The PTS EIIB type-4 domain-containing protein from Bacillota poses a problem of mixed chemistry. At this site, a helix exposes aromatic and aliphatic side chains among acidic ones, so a binder has to cover a greasy patch without stranding the charges beside it.

Target sequence: MKNVFVRIDDRLLHGQVVVSWIPYLRAKEVVIADDEYANDEFISELIKSSGPEGVIVHVKTIDETAAYLSDDNQNKILVLLRSIEGIKKLIKKTKISSINIGGVGAAQGRKRYYNSIHLSDDELNILNDIANDNIYVEIRILPKDKAIIIKGN

Starting nanobody (VHH): QVQLVESGGGLVQAGGSLRLSCAASGFTFGPYYMAWFRRAPGKEREFVAYIDGDDGSTEYTDSVKGRFTISRDHAKNTVSLQMNSLRPEDTAVYYCAKAIYVDNPWRVYWGQGTRVTVSA

Computed backbone of the complex, before any changes:
């Protein structure tokens, strides 16, 4: 999966992603993988229009994303998901070798895990299960940050 | 609760003009967009135009660029679609929509639609 970078960011496509991650990855495509937004004609149109010049923004369901990533003719793709639950569904449908955790803010049932990253016990269990399946799981908010690796249990 | 009521639909000959209006009731605070979508007979609903509620920037689907103009009236809390040089393929039910951003996610409200028929 050398052309696909998968990131969990609860703000999806926002300024920090636009000015740092997209240039760092040299991404030509962004896929917003979200079942709610993909099924809303207006929200999906707004998101598609919000990308920087020269970058194609798609809004797709998780299933559509899995199918899209199976096509070998794709260039460098940044995949954004809102939640750890969403990535669990994606992994069942397609082979993912690594996951970046970049934005999971404070919410009911979550505890601060590292810096601004907050996780519930269930979310941490999901990440540990993913790491136990030999998927590289890192916390890294900005490309320049040192990665914190979730190694499993 | 936001309610949207469209008006201004009707029958018009090709080459003619029509102005649609959408009155929004219910106050919302924060960033928002308003839009027009349309559904032609036997087709899925498609995007026509939107306007940013804050800076007034607009976006149009290619088939209406140069012919349709979306605008807003702050005082009346309305959005309008001026449709010029109408073609039979513009025949559709036109829907007004408002999208507001509330702590991720967006919320979207839809009107019931107004029918536009363009005769040859």

All structures and outcomes here were computed, and none was measured. Numbering is sequential along each chain and follows no antibody scheme.

At the start, the binder surrounded target Phe42 with Tyr33 and Ala35 (CDR1), Phe37 (framework), Tyr50 (CDR2), and Ala97, Ala99 and Val108 (CDR3). Its framework Arg45 formed a salt bridge with target Glu41. This design was the first baseline.

## Trial 1: Tyr50Phe/Pro105Val

Binder Tyr50 lay against target Phe42, Leu46 and Ser49, and CDR3 Pro105 against target Tyr37. With Tyr50Phe/Pro105Val introduced, predicted binding improved, and the variant became the baseline. Phe50 kept the same partners, while Val105 only grazed Tyr37. Shedding a hydroxyl may have suited the largely nonpolar patch, or losing proline may have relaxed the loop.

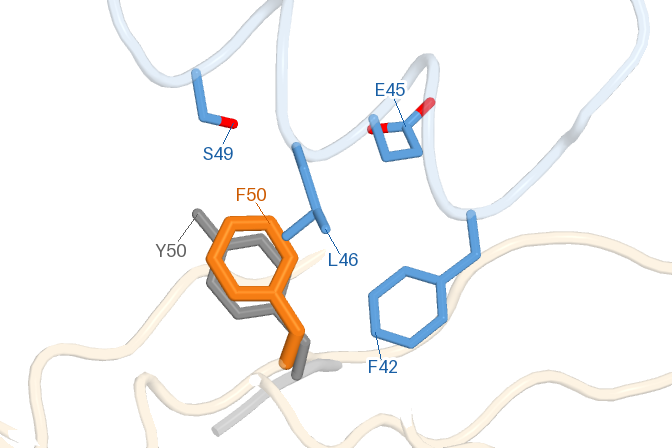
Tyr50Phe, with the old side chain gray, the new one orange, and target Phe42, Glu45, Leu46 and Ser49 blue. Here and below, any dashes link polar atoms that lie close in one sampled model; the text goes by what most predictions agree on, which may be fewer bonds.

## Trial 2: Ala35Tyr/Ala97Tyr

Ala35Tyr/Ala97Tyr enlarged two binder alanines that touched target Phe42. The predicted effect on binding, judged against the baseline, was a large reduction. The variant could not be placed reliably, probably because the added rings left too little room for Phe42.

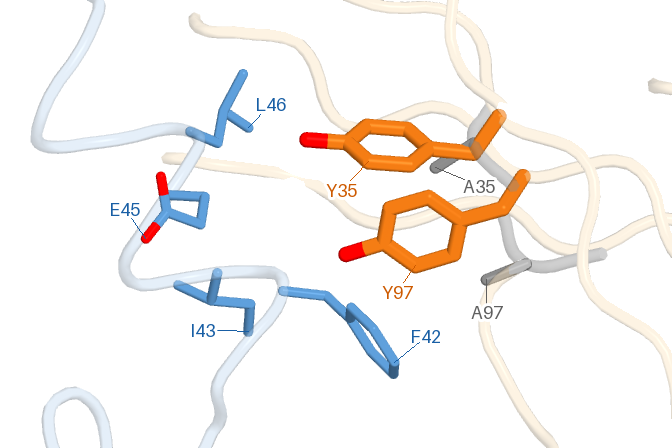
Ala35Tyr/Ala97Tyr beside target Phe42, Ile43, Glu45 and Leu46.

## Trial 3: Phe50Ser

Phe50Ser removed the binder ring covering target Phe42, Leu46 and Ser49. The computed verdict on binding was far worse. No dependable arrangement emerged, and serine was presumably too short and polar to cover this face of the helix.

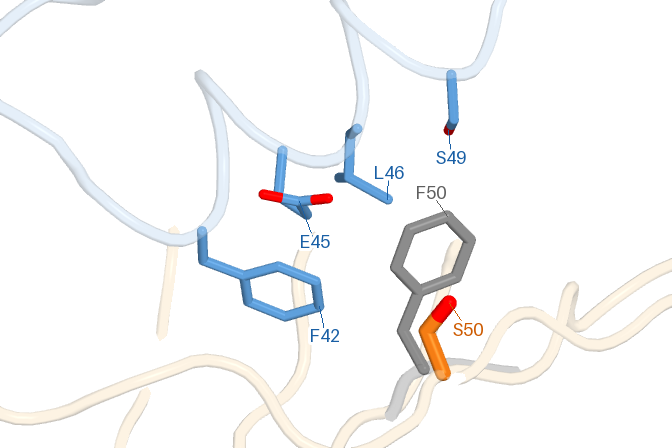
Phe50Ser with target Phe42, Glu45, Leu46 and Ser49.

## Trial 4: Ala99Lys

Ala99Lys put a long, charged side chain where a CDR3 methyl group had met target Phe42. The modelled consequence for complex formation was a large loss. The binding geometry became uncertain, suggesting that the pocket could not take lysine's bulk, its charge, or both.

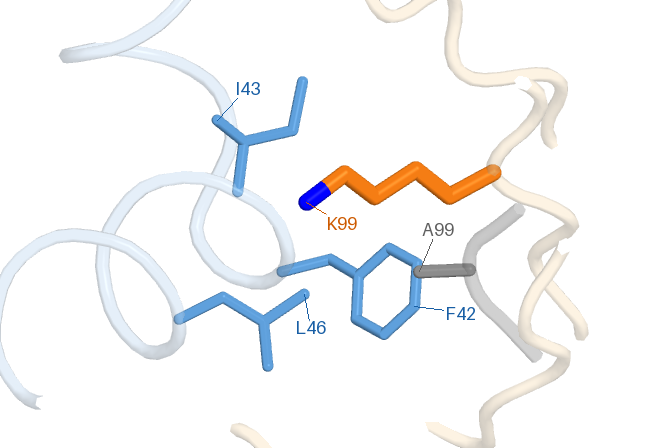
Ala99Lys near target Phe42, Ile43 and Leu46.

## Trial 5: Phe50Tyr/Glu59Asp

In CDR2, Phe50 rested on target Phe42, Leu46 and Ser49, while Glu59 just reached that serine. When Phe50Tyr/Glu59Asp was introduced, predicted binding was impaired. Tyr50 kept the hydrophobic partners and hydrogen-bonded to Ser49, Asp59 made no lasting contact, and binder Arg45 lost its packing against target Glu41. The new bond may not have repaid the cost of stripping water from the hydroxyl, though Asp59 could also have been responsible.

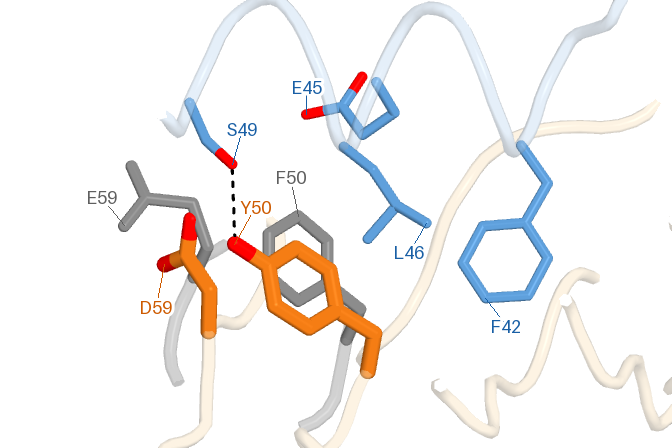
Phe50Tyr/Glu59Asp with target Phe42, Glu45, Leu46 and Ser49.

## Trial 6: Tyr33Trp/Ala99Ser

Binder Tyr33 spanned target Phe42 and Leu46, and binder Ala99 adjoined Phe42. The effect of Tyr33Trp/Ala99Ser was a steep fall in expected binding. The complex was too uncertain to interpret, although a larger ring or an added hydroxyl could each have disturbed the pocket.

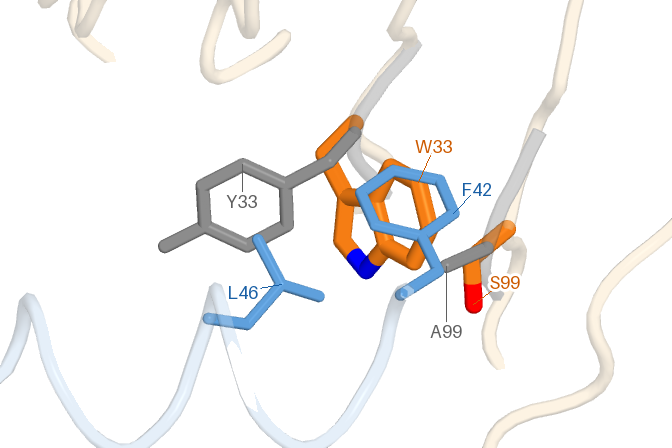
Tyr33Trp/Ala99Ser laid onto the baseline pose, with target Phe42 and Leu46.

## Trial 7: Tyr33Leu/Ala35Leu

Tyr33Leu/Ala35Leu replaced the CDR1 ring over target Phe42 and Leu46, together with an alanine touching Phe42. The predicted verdict was much poorer binding. No convincing pose remained, perhaps through lost aromatic coverage at position 33 or crowding at 35.

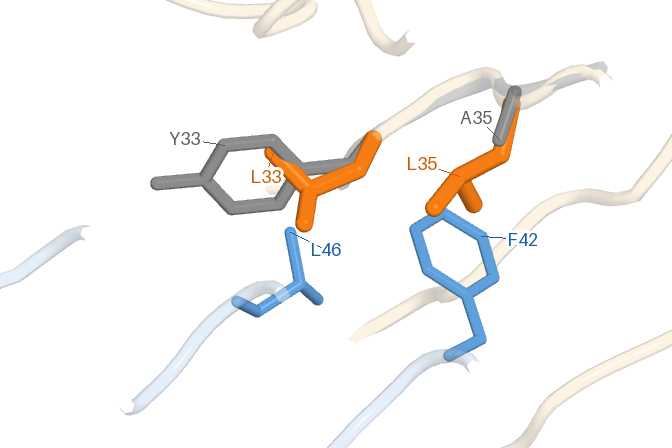
Tyr33Leu/Ala35Leu superimposed on the baseline pose, with target Phe42 and Leu46.

## Trial 8: Val108Ser

Val108Ser changed a CDR3 residue that leaned on target Phe42 and Ile43. Its consequence for complex formation was a large predicted gain, and it joined Tyr50Phe/Pro105Val in the baseline. Ser108 stayed against Ile43 and hydrogen-bonded to target Asp40, while framework Trp110 came to rest on Phe42. A small polar residue probably suited this boundary between acidic and greasy surface, and may have let the tryptophan approach.

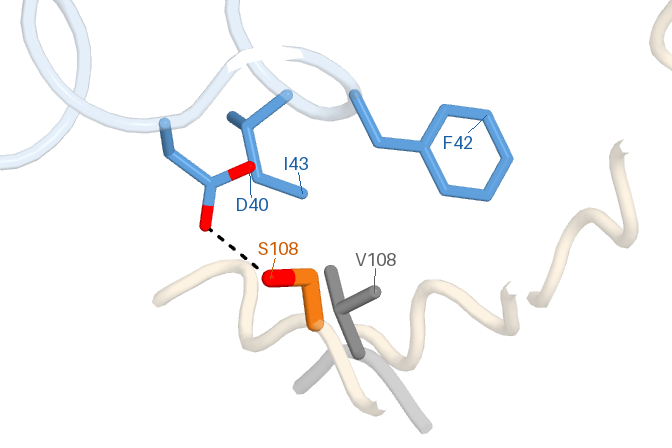
Val108Ser beside target Asp40, Phe42 and Ile43.

## Trial 9: Tyr33Asn/Ser108Pro

Binder Tyr33 covered target Phe42 and Leu46, while binder Ser108 engaged target Asp40 and Ile43. With Tyr33Asn/Ser108Pro introduced, modelled binding was severely impaired. The binder had no trustworthy placement. Proline lacks serine's hydroxyl and asparagine lacks tyrosine's ring, so either could have contributed.

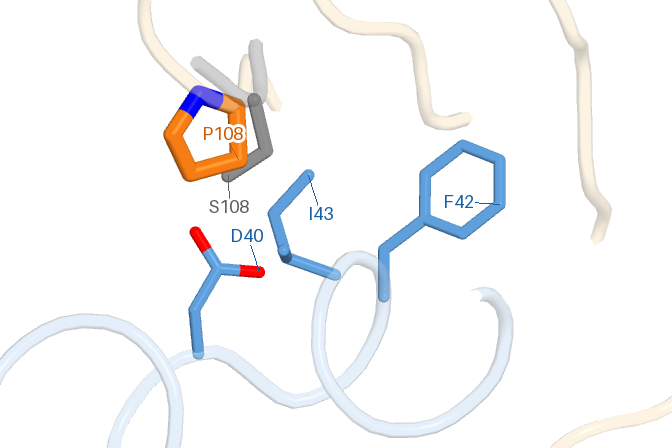
Ser108Pro laid onto the baseline pose, with target Asp40, Phe42 and Ile43.

## Trial 10: Phe50Leu/Asn104His

Phe50Leu/Asn104His altered the binder ring on target Phe42, Leu46 and Ser49, and a CDR3 asparagine that skimmed target Tyr37. Relative to the baseline, the effect was reduced predicted binding. Leu50 held no consistent contact, His104 lay against target Arg11 and hydrogen-bonded to it, and binder Trp106 reached target Leu46. These additions apparently did not make up for the missing ring.

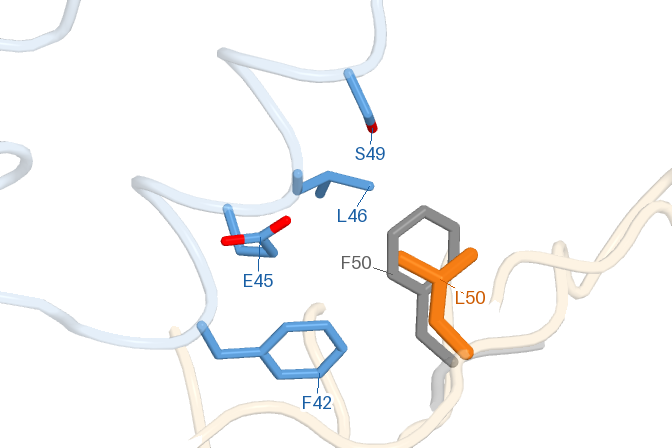
Phe50Leu with target Phe42, Glu45, Leu46 and Ser49.

## Trial 11: Ala97Met/Val105Met

In CDR3, Ala97 touched target Phe42, and Val105 brushed target Tyr37 and Arg82. For Ala97Met/Val105Met, the computed binding verdict was far worse. The binder shifted, with Met97 still on Phe42 and Met105 against target Arg11, Leu12, Tyr37 and Arg82. Binder Asn104 and Trp106 gained contacts, but its Arg45, Phe47 and Phe50 lost their packing on target Glu41, Glu45 and Leu46, respectively. Either methionine may have displaced the binder from its seat on the helix.

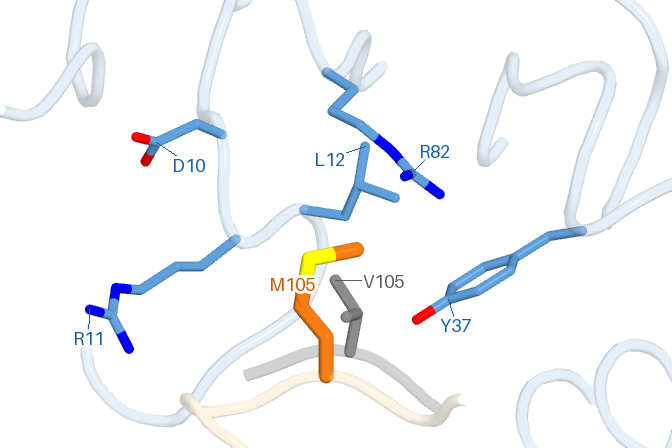
Val105Met, with the old binder laid onto the new pose, near target Asp10, Arg11, Leu12, Tyr37 and Arg82.

## Trial 12: Asp52Asn/Val105Thr

Asp52Asn/Val105Thr changed a CDR2 aspartate with no regular target partner and the binder valine at the fringe of target Tyr37 and Arg82. The predicted consequence for complex formation was a gain, and both mutations entered the baseline. Contacts at both positions were unchanged, although binder Phe50 now also met target Glu45. The contacts did not clearly explain the result. Removing a negative charge near an acidic helix may have helped.

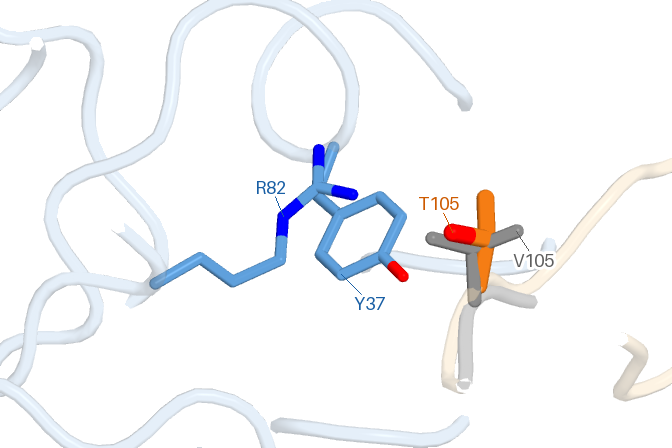
Val105Thr beside target Tyr37 and Arg82.

## Trial 13: Ala35Val

Binder Ala35 sat directly against target Phe42. Once Ala35Val was introduced, expected binding dropped sharply. Val35 still touched Phe42, and binder Trp106 gained target Leu46 and Ile47. However, binder Phe47 and Phe50 came away from target Glu45, and Phe50 also left target Ser49. Even this modest extra bulk seemed to prop the interface apart.

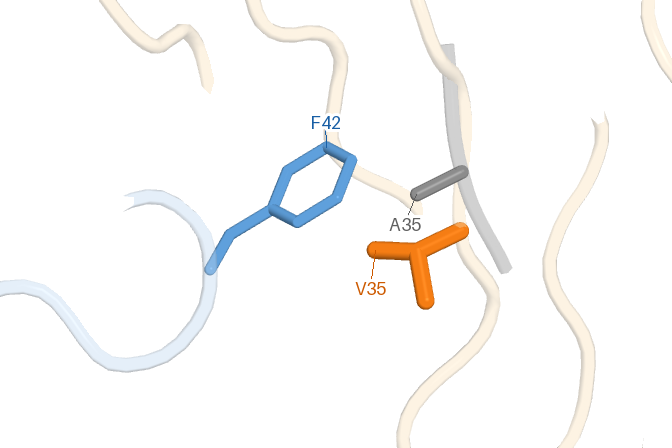
Ala35Val next to target Phe42.

## Trial 14: Met34Arg

Met34Arg changed a CDR1 residue in marginal contact with target Phe42. Its effect on predicted binding was about neutral, and the baseline was kept. Arg34 was equally marginal, plausibly because this side chain pointed away from the pocket lined by its neighbours.

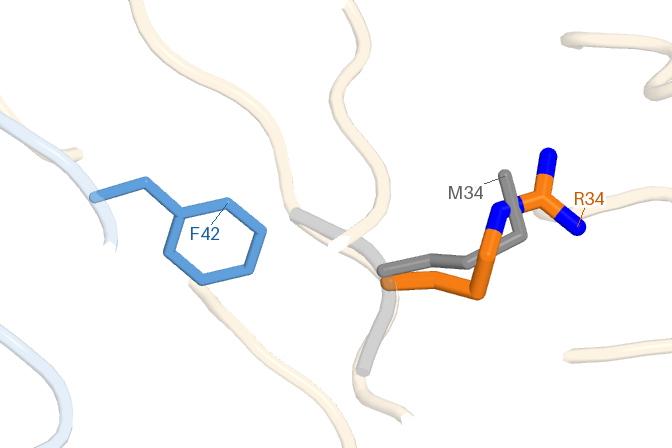
Met34Arg with target Phe42.

## Trial 15: Asn104Tyr

Asn104Tyr enlarged a CDR3 residue that lightly touched target Asp10, Arg11 and Tyr37. The modelled binding verdict was roughly steady, so the mutation was not carried forward. Tyr104 settled against Asp10 and Arg11, but contact with this polar loop appeared to add little.

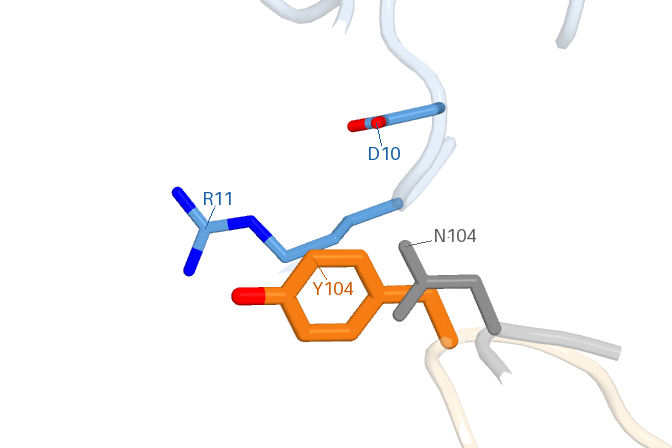
Asn104Tyr beside target Asp10 and Arg11.

## The resulting design

The best design came from trial 12 and carried Tyr50Phe/Asp52Asn/Pro105Thr/Val108Ser. Its predicted binding was far better than that of the start.

Final sequence: QVQLVESGGGLVQAGGSLRLSCAASGFTFGPYYMAWFRRAPGKEREFVAFINGDDGSTEYTDSVKGRFTISRDHAKNTVSLQMNSLRPEDTAVYYCAKAIYVDNTWRSYWGQGTRVTVSA

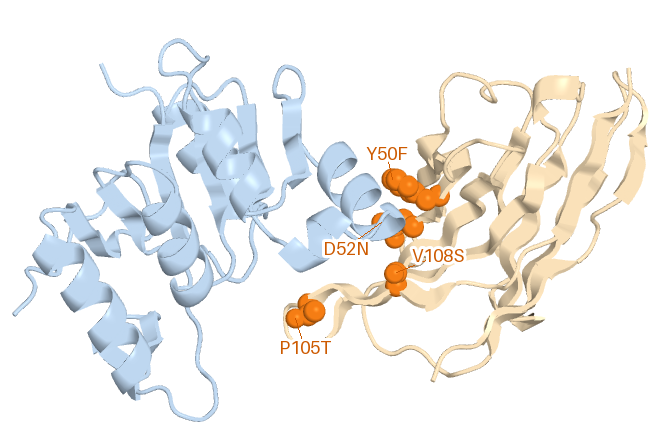
The final complex, with the target pale blue, the binder pale orange, and side chains that differ from the start as orange spheres.

The predictions favored a close-fitting pocket for target Phe42, with small binder residues at 35, 97 and 99 and aromatic walls from Tyr33, Phe37, Phe50 and Trp110. Valine at 35 and lysine at 99 were each very costly alone. Every variant at 33 or 97 also fared far worse, though always alongside another mutation. At 50, designs with phenylalanine outperformed those with tyrosine, leucine or serine, but only serine was tested alone.

Around the pocket, the favored design met target Asp40 with a small hydrogen-bond donor, Ser108, and target Glu41 with a positive charge, Arg45. Binder Phe47 covered target Glu45, and binder Trp106 lay on target Tyr37 and Ile43. Neutral polar residues at binder positions 52 and 105 were favored as a pair. Above all, the predictions argued against filling the Phe42 pocket, or trading close packing along the helix for extra contacts with the loop around target Arg11.